The target is a response regulator receiver protein from Nitrososphaerota.

Target sequence: MTSVIVADDEHDVVDTLSFLLEQNGINVIGKAYDGEEASELFFLHKPDVILLDLNMPNYDGHYAIEKIKQKDPNAKIIAISAYLDKHFQANQVSAVFSKPYEIAEIVEEIKKIAN

Starting binder sequence: NEVDEAAERIARRIIRILYMFFGEERVERVLRRKPEKYREWIEDLKEDLRRINLEDREAYREVMKKYARRLIREILAD

Co-folded model of the target and the binder:
Amino acid sequence: MTSVIVADDEHDVVDTLSFLLEQNGINVIGKAYDGEEASELFFLHKPDVILLDLNMPNYDGHYAIEKIKQKDPNAKIIAISAYLDKHFQANQVSAVFSKPYEIAEIVEEIKKIAN
Amino acid sequence: NEVDEAAERIARRIIRILYMFFGEERVERVLRRKPEKYREWIEDLKEDLRRINLEDREAYREVMKKYARRLIREILAD
Repeated sequence: MTSVIVADDEHDVVDTLSFLLEQNGINVIGKAYDGEEASELFFLHKPDVILLDLNMPNYDGHYAIEKIKQKDPNAKIIAISAYLDKHFQANQVSAVFSKPYEIAEIVEEIKKIAN
Repeated sequence: NEVDEAAERIARRIIRILYMFFGEERVERVLRRKPEKYREWIEDLKEDLRRINLEDREAYREVMKKYARRLIREILAD
């Protein structure tokens, strides 16, 4: 079963996304609410994929990407954002999704890149 | 009253989050197709809110989670 960590600063978004992922056969093994926690849980739990909101206060998703890739360049990261920065370096992540998005598309991408 | 206001806030927040994952059109179609189920959902939400301390953030979050998942199941069954 593919394992993921979900990272977003909004608790009800994390809870809803986690539930939808689990309904689609994906195991949510960690929930993070900022980029520092996201990077810590990534190395603690070693998920197949981390779903990472880019727009979190203080320690944002960019911080988490940098921390994770520095130690694990092969980390599988899906970036999610309400507003994509045009200067965002998408080549550092496996996929990028804008809100709103279809849950089925994210599930398909998770399963694809986890192999 | 306080419970009614909390239920309204929770319902609006849940629906806005579900717009994010399913799109506004799909969510609204489900709500309109089975209005009696939505009315039951609201009344059950109020009953659960009457049984908790509204200032207890953990209890409040658990109620929101329960009712979000109920509505998600209706959308997925549609």

Every structure and binding outcome here is computed; none is measured.

What would you expect from making F21M, E55D and R69E together in the starting binder? Its F21, on helix 1, rests against target T16, L17, L20 and Y101. Its R69, on helix 4, touches target F19, while loop residue E55 has no lasting target contact.

Result: Expect stronger binding, probably, so all three mutations are kept. M21 and E69 retain the old partners, and D55 stays free. Binder I17 now reaches target V13, and binder R61 gains a salt bridge to D15 and a hydrogen bond to Y33. Flexible methionine may let the helix settle better, but no single mutation can take the credit.

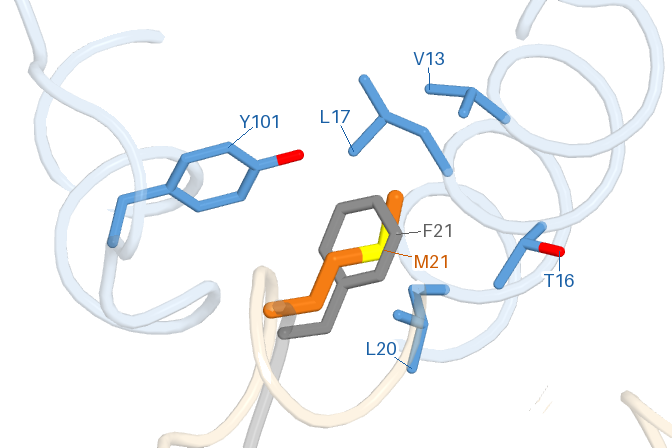
F21M, with the old side chain gray, the new one orange, and target V13, T16, L17, L20 and Y101 blue. These views use one predicted model apiece and draw its polar contacts as dashes; the text follows the consensus of the predictions, so the two can differ.

Binder I72, on helix 4, leans on target F19 and L20. What does I72V do to predicted affinity?

Result: It raises predicted affinity, and V72 is carried forward. Valine keeps the same partners, while binder M21 gains target V13 and binder L76 gains target L20. Trimming a carbon plausibly allows a closer fit while keeping the position hydrophobic.

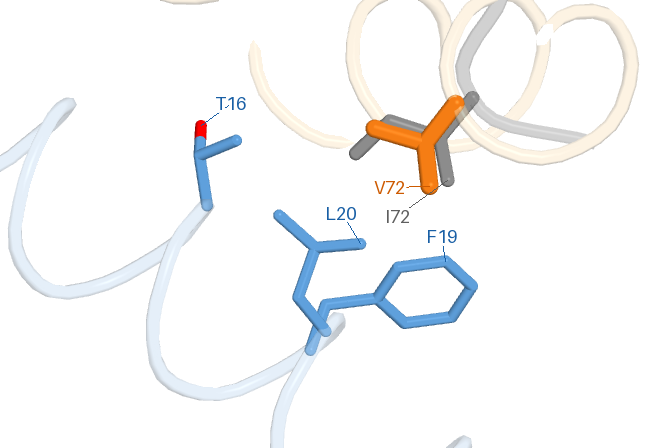
I72V beside target T16, F19 and L20.

Binder R13, on helix 1, forms salt bridges with target E10 and D12. Does R13A weaken or strengthen modelled binding?

Result: It greatly weakens modelled binding, so R13 stays. Alanine makes no stable contact, and binder R61 loses a hydrogen bond to target H11. Binder R16 picks up E10, apparently without compensating. This acidic patch seems to need a long, positive side chain at position 13.

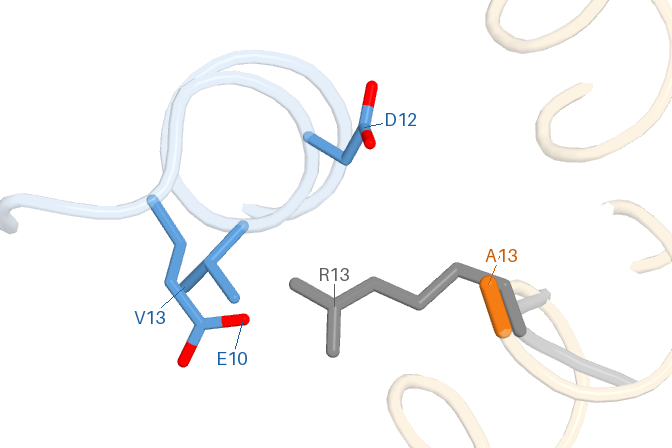
R13A beside target E10, D12 and V13.

Binder M64, on helix 4, lies against target D12. True or false: compared with the best design so far, M64F changes predicted binding very little?

Result: True, the prediction is about the same, and M64 is retained. Phenylalanine also lies against D12, and a charged neighbor probably offers the ring little extra.

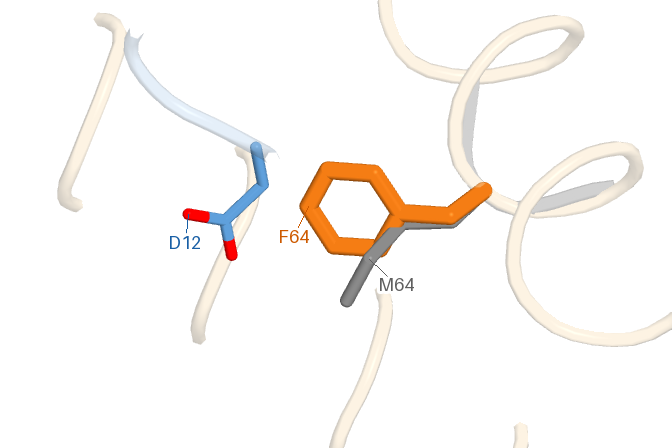
M64F beside target D12.

Binder R26, on helix 2, only grazes target E102. Would the R26K design be predicted to bind better or worse than the best design so far?

Result: Neither; predicted binding is about the same, and R26 stays. Lysine has no persistent target contact, and binder R61 loses its hydrogen bond to target H11. Both that bond and this swap of positive side chains appear to matter little.

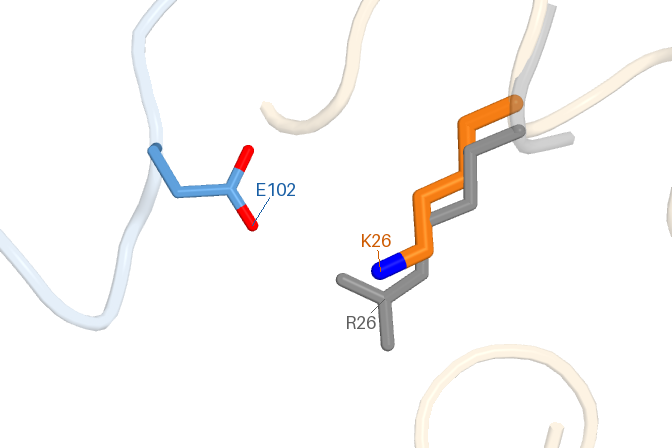
R26K near target E102.

What would you expect from combining I17V, M20A and E69F? On helix 1, binder I17 touches target D12, V13 and T16, and binder M20 shares a backbone hydrogen bond with target Y101. Binder E69 touches target F19.

Result: Expect much weaker binding; the mutations are dropped. V17 reaches only V13, A20 merely brushes target K99 and P100 without the backbone bond, and F69 touches target D15 and F19. Binder M21 also loses V13, and binder R61 loses H11. Smaller side chains may loosen helix 1, though F69 could share the blame.

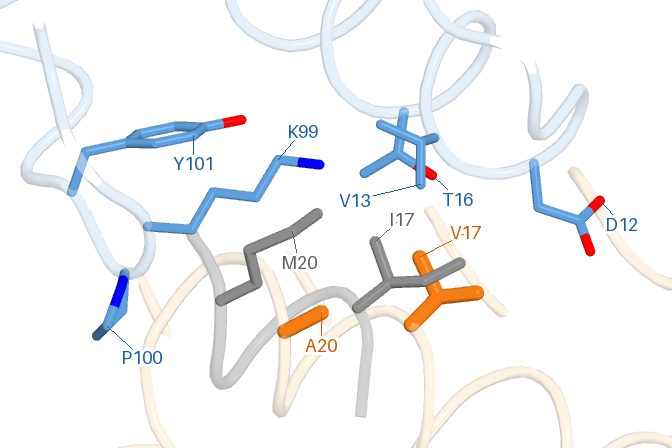
I17V and M20A beside target D12, V13, T16, K99, P100 and Y101.

E69D shortens the binder glutamate that rests on target F19. What does it do to predicted affinity?

Result: It lowers predicted affinity sharply, so E69 stays. Aspartate still touches F19, while binder R73 gains a hydrogen bond to target Q23 and binder R61 loses its bond to H11. These contacts do not explain so large a drop. With charge unchanged, side-chain length or aspartate's poorer fit in helices may matter.

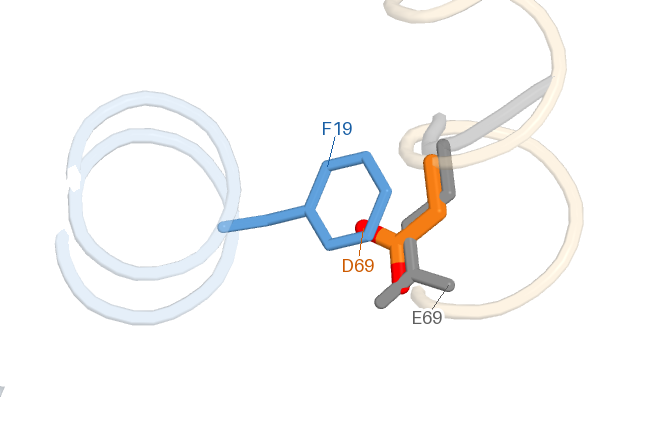
E69D beside target F19.

Do I17H, M20I and L76R together weaken or strengthen modelled binding? Binder I17 sits against target D12, V13 and T16, binder M20 bonds to the backbone of target Y101, and binder L76, on helix 4, touches target L20 and Q23.

Result: They severely weaken modelled binding and are discarded. The binder cannot be placed reliably, so its new contacts are unknown. Putting polar histidine and charged arginine at hydrophobic contacts could be responsible, as could branching at position 20.

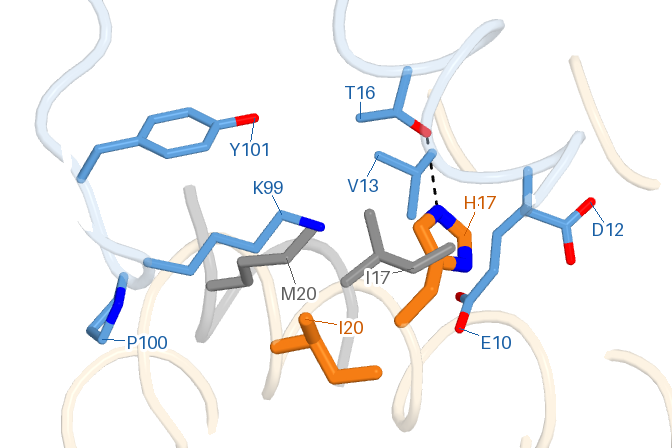
I17H and M20I with target E10, D12, V13, T16, K99, P100 and Y101.

Binder F22, on helix 1, nestles against target L20 and I103. True or false: F22L changes predicted binding very little?

Result: False; predicted binding improves, and L22 joins the best design so far. Leucine keeps the same partners, and binder M21 gains a backbone-to-backbone hydrogen bond with target I103. Removing the bulky ring likely lets the main chains draw closer.

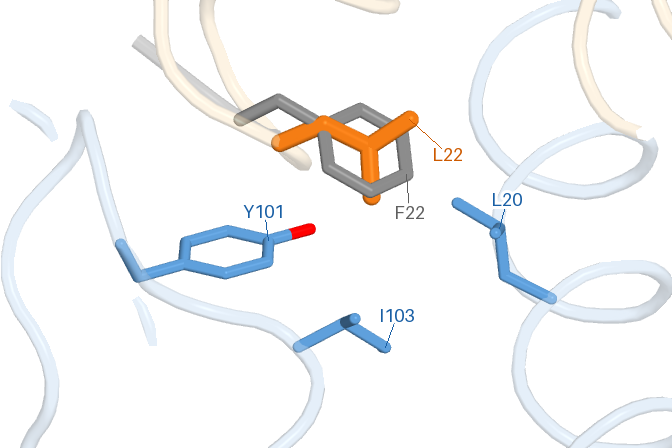
F22L beside target L20, Y101 and I103.

Would a design with R13S, V72Q and R73M be predicted to bind better or worse than the best design so far? Binder R13 pairs with target E10 and D12. On helix 4, V72 touches target F19 and L20, and R73 touches F19.

Result: Far worse in the prediction, so none is kept. No trustworthy bound arrangement emerges. Losing the R13 salt bridges is a likely cause, given R13A, although polar glutamine may also suit the hydrophobic patch poorly.

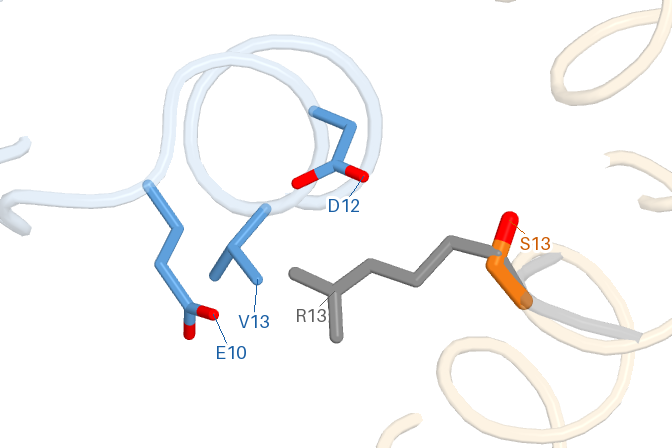
R13S laid onto the earlier design's pose, beside target E10, D12 and V13.

What would you expect from D4E, M64K and L76E together? Binder D4, on helix 1, has no regular target partner, M64 touches target D12, and L76 touches target L20 and Q23.

Result: Expect weaker binding, likely, and the set is dropped. E4 remains uninvolved, K64 forms a salt bridge with D12, and E76 only skims target L20, Q23 and N24. Losing leucine's hydrophobic contact may outweigh the new charge pair, though the effects are not separated.

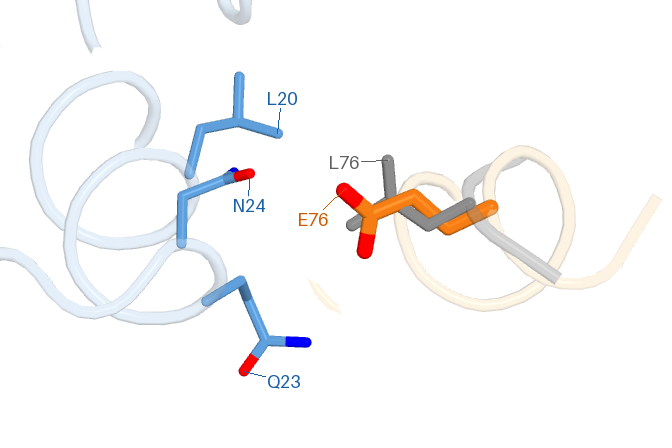
L76E beside target L20, Q23 and N24.

What do I14A, M21F and E47R do to predicted affinity? Binder M21 sits among target V13, T16, L17, L20 and Y101 and bonds to the I103 backbone. Binder I14, on helix 1, and E47, on helix 3, make no lasting target contact.

Result: They lower predicted affinity greatly and are not kept. F21 retains methionine's contacts, A14 and R47 gain none, and binder M20 loses a contact with target V13. That hardly explains the drop. The ring may fit less well, or I14A may undermine the binder's own fold.

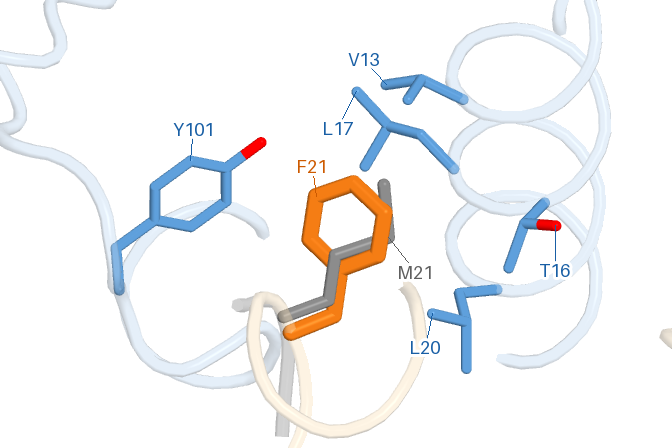
M21F among target V13, T16, L17, L20 and Y101.

Binder M20 touches target V13 and K99 and hydrogen-bonds to the Y101 backbone. Does M20D weaken or strengthen modelled binding?

Result: Neither; modelled binding is about steady, and M20 stays. Aspartate gives up V13 but keeps K99 and the backbone bond. The main chain may matter more here than the side chain, and the nearby lysine may help accommodate a negative charge.

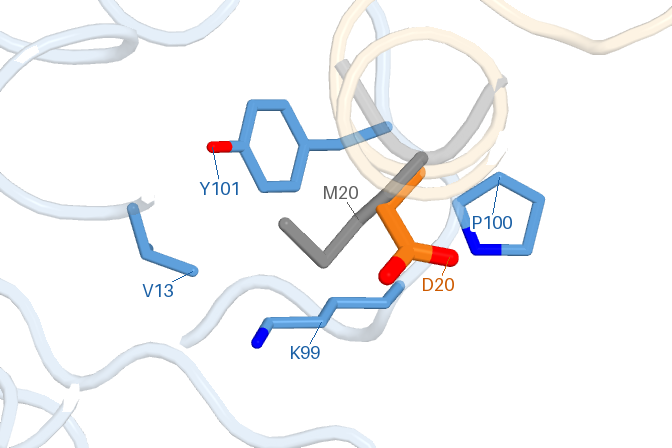
M20D beside target V13, K99, P100 and Y101.

E69Q removes the charge from the binder glutamate lying against target F19. True or false: it is worth asking the same of the uncharged, hydrophobic E69M, so taking E69M alone, predicted binding changes very little?

Result: False; predicted binding deteriorates greatly with E69M, and E69 stays. Methionine still touches F19, so the contacts give no explanation. As methionine suits helices well, losing the polar tip is a more plausible cause than a weakened helix.

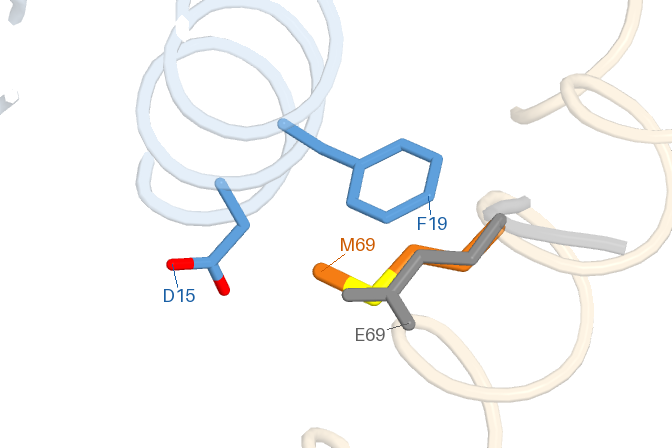
E69M beside target D15 and F19.

Would the E69Q design, with an amide replacing the acid next to target F19, be predicted to bind better or worse than the best design so far?

Result: Neither; the prediction is about the same, and E69 is retained. Glutamine keeps F19, and binder K65 no longer sits close to the similarly charged target K31. Together with the aspartate and methionine designs, this suggests that position 69 needs glutamate's length and a polar end, but not its charge.

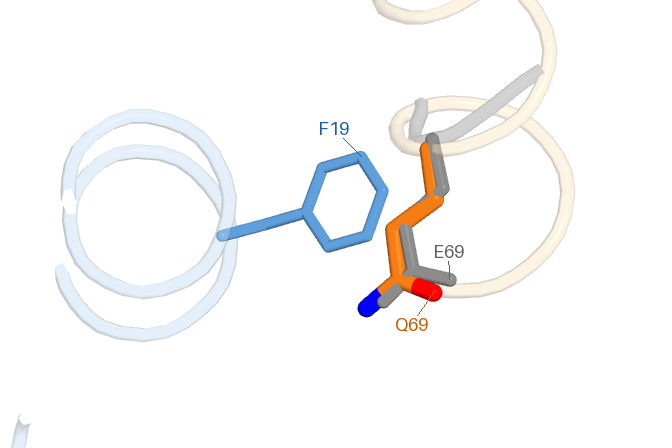
E69Q beside target F19.

Binder L76 rests against target L20 and Q23. What would you expect from L76F?

Result: Expect weaker binding, likely, so L76 stays. Phenylalanine keeps L20 but loses Q23. A flat, rigid ring probably matches this surface less well than leucine does.

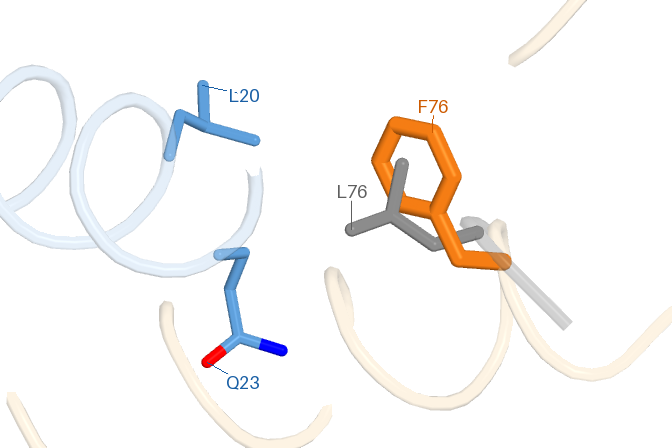
L76F beside target L20 and Q23.

The best design overall carries F21M, F22L, E55D, R69E and I72V. It is predicted to bind far better than the starting binder, with a confidently modelled interface.

Final binder sequence: NEVDEAAERIARRIIRILYMMLGEERVERVLRRKPEKYREWIEDLKEDLRRINLDDREAYREVMKKYAERLVREILAD

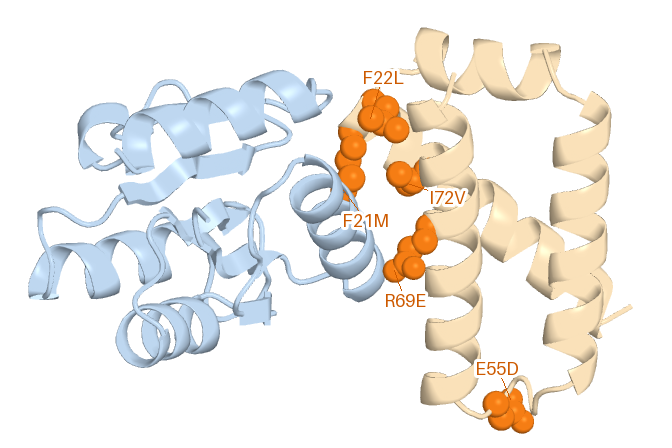
The final complex, with the target pale blue, the binder pale orange, and side chains that differ from the start as orange spheres.

The predictions favor a binder that grips this target with helices 1 and 4. On helix 1, they favor arginine at 13, facing the target's acidic E10 and D12. Nonaromatic hydrophobic side chains, I17, M21 and L22, cover the target surface around V13, T16, L17, L20 and I103, though only L22's benefit is isolated. Binder positions 20 and 21 add backbone hydrogen bonds to target Y101 and I103.

On helix 4, the predictions favor compact valine at 72 and leucine at 76 over target F19, L20 and Q23, with glutamate or glutamine at 69. Binder positions 20, 26 and 64 tolerate the single swaps tried. The changes to avoid are removing the arginine at 13, putting aspartate or methionine at 69, placing phenylalanine at 22 or 76 and, less certainly, putting a charge at 76.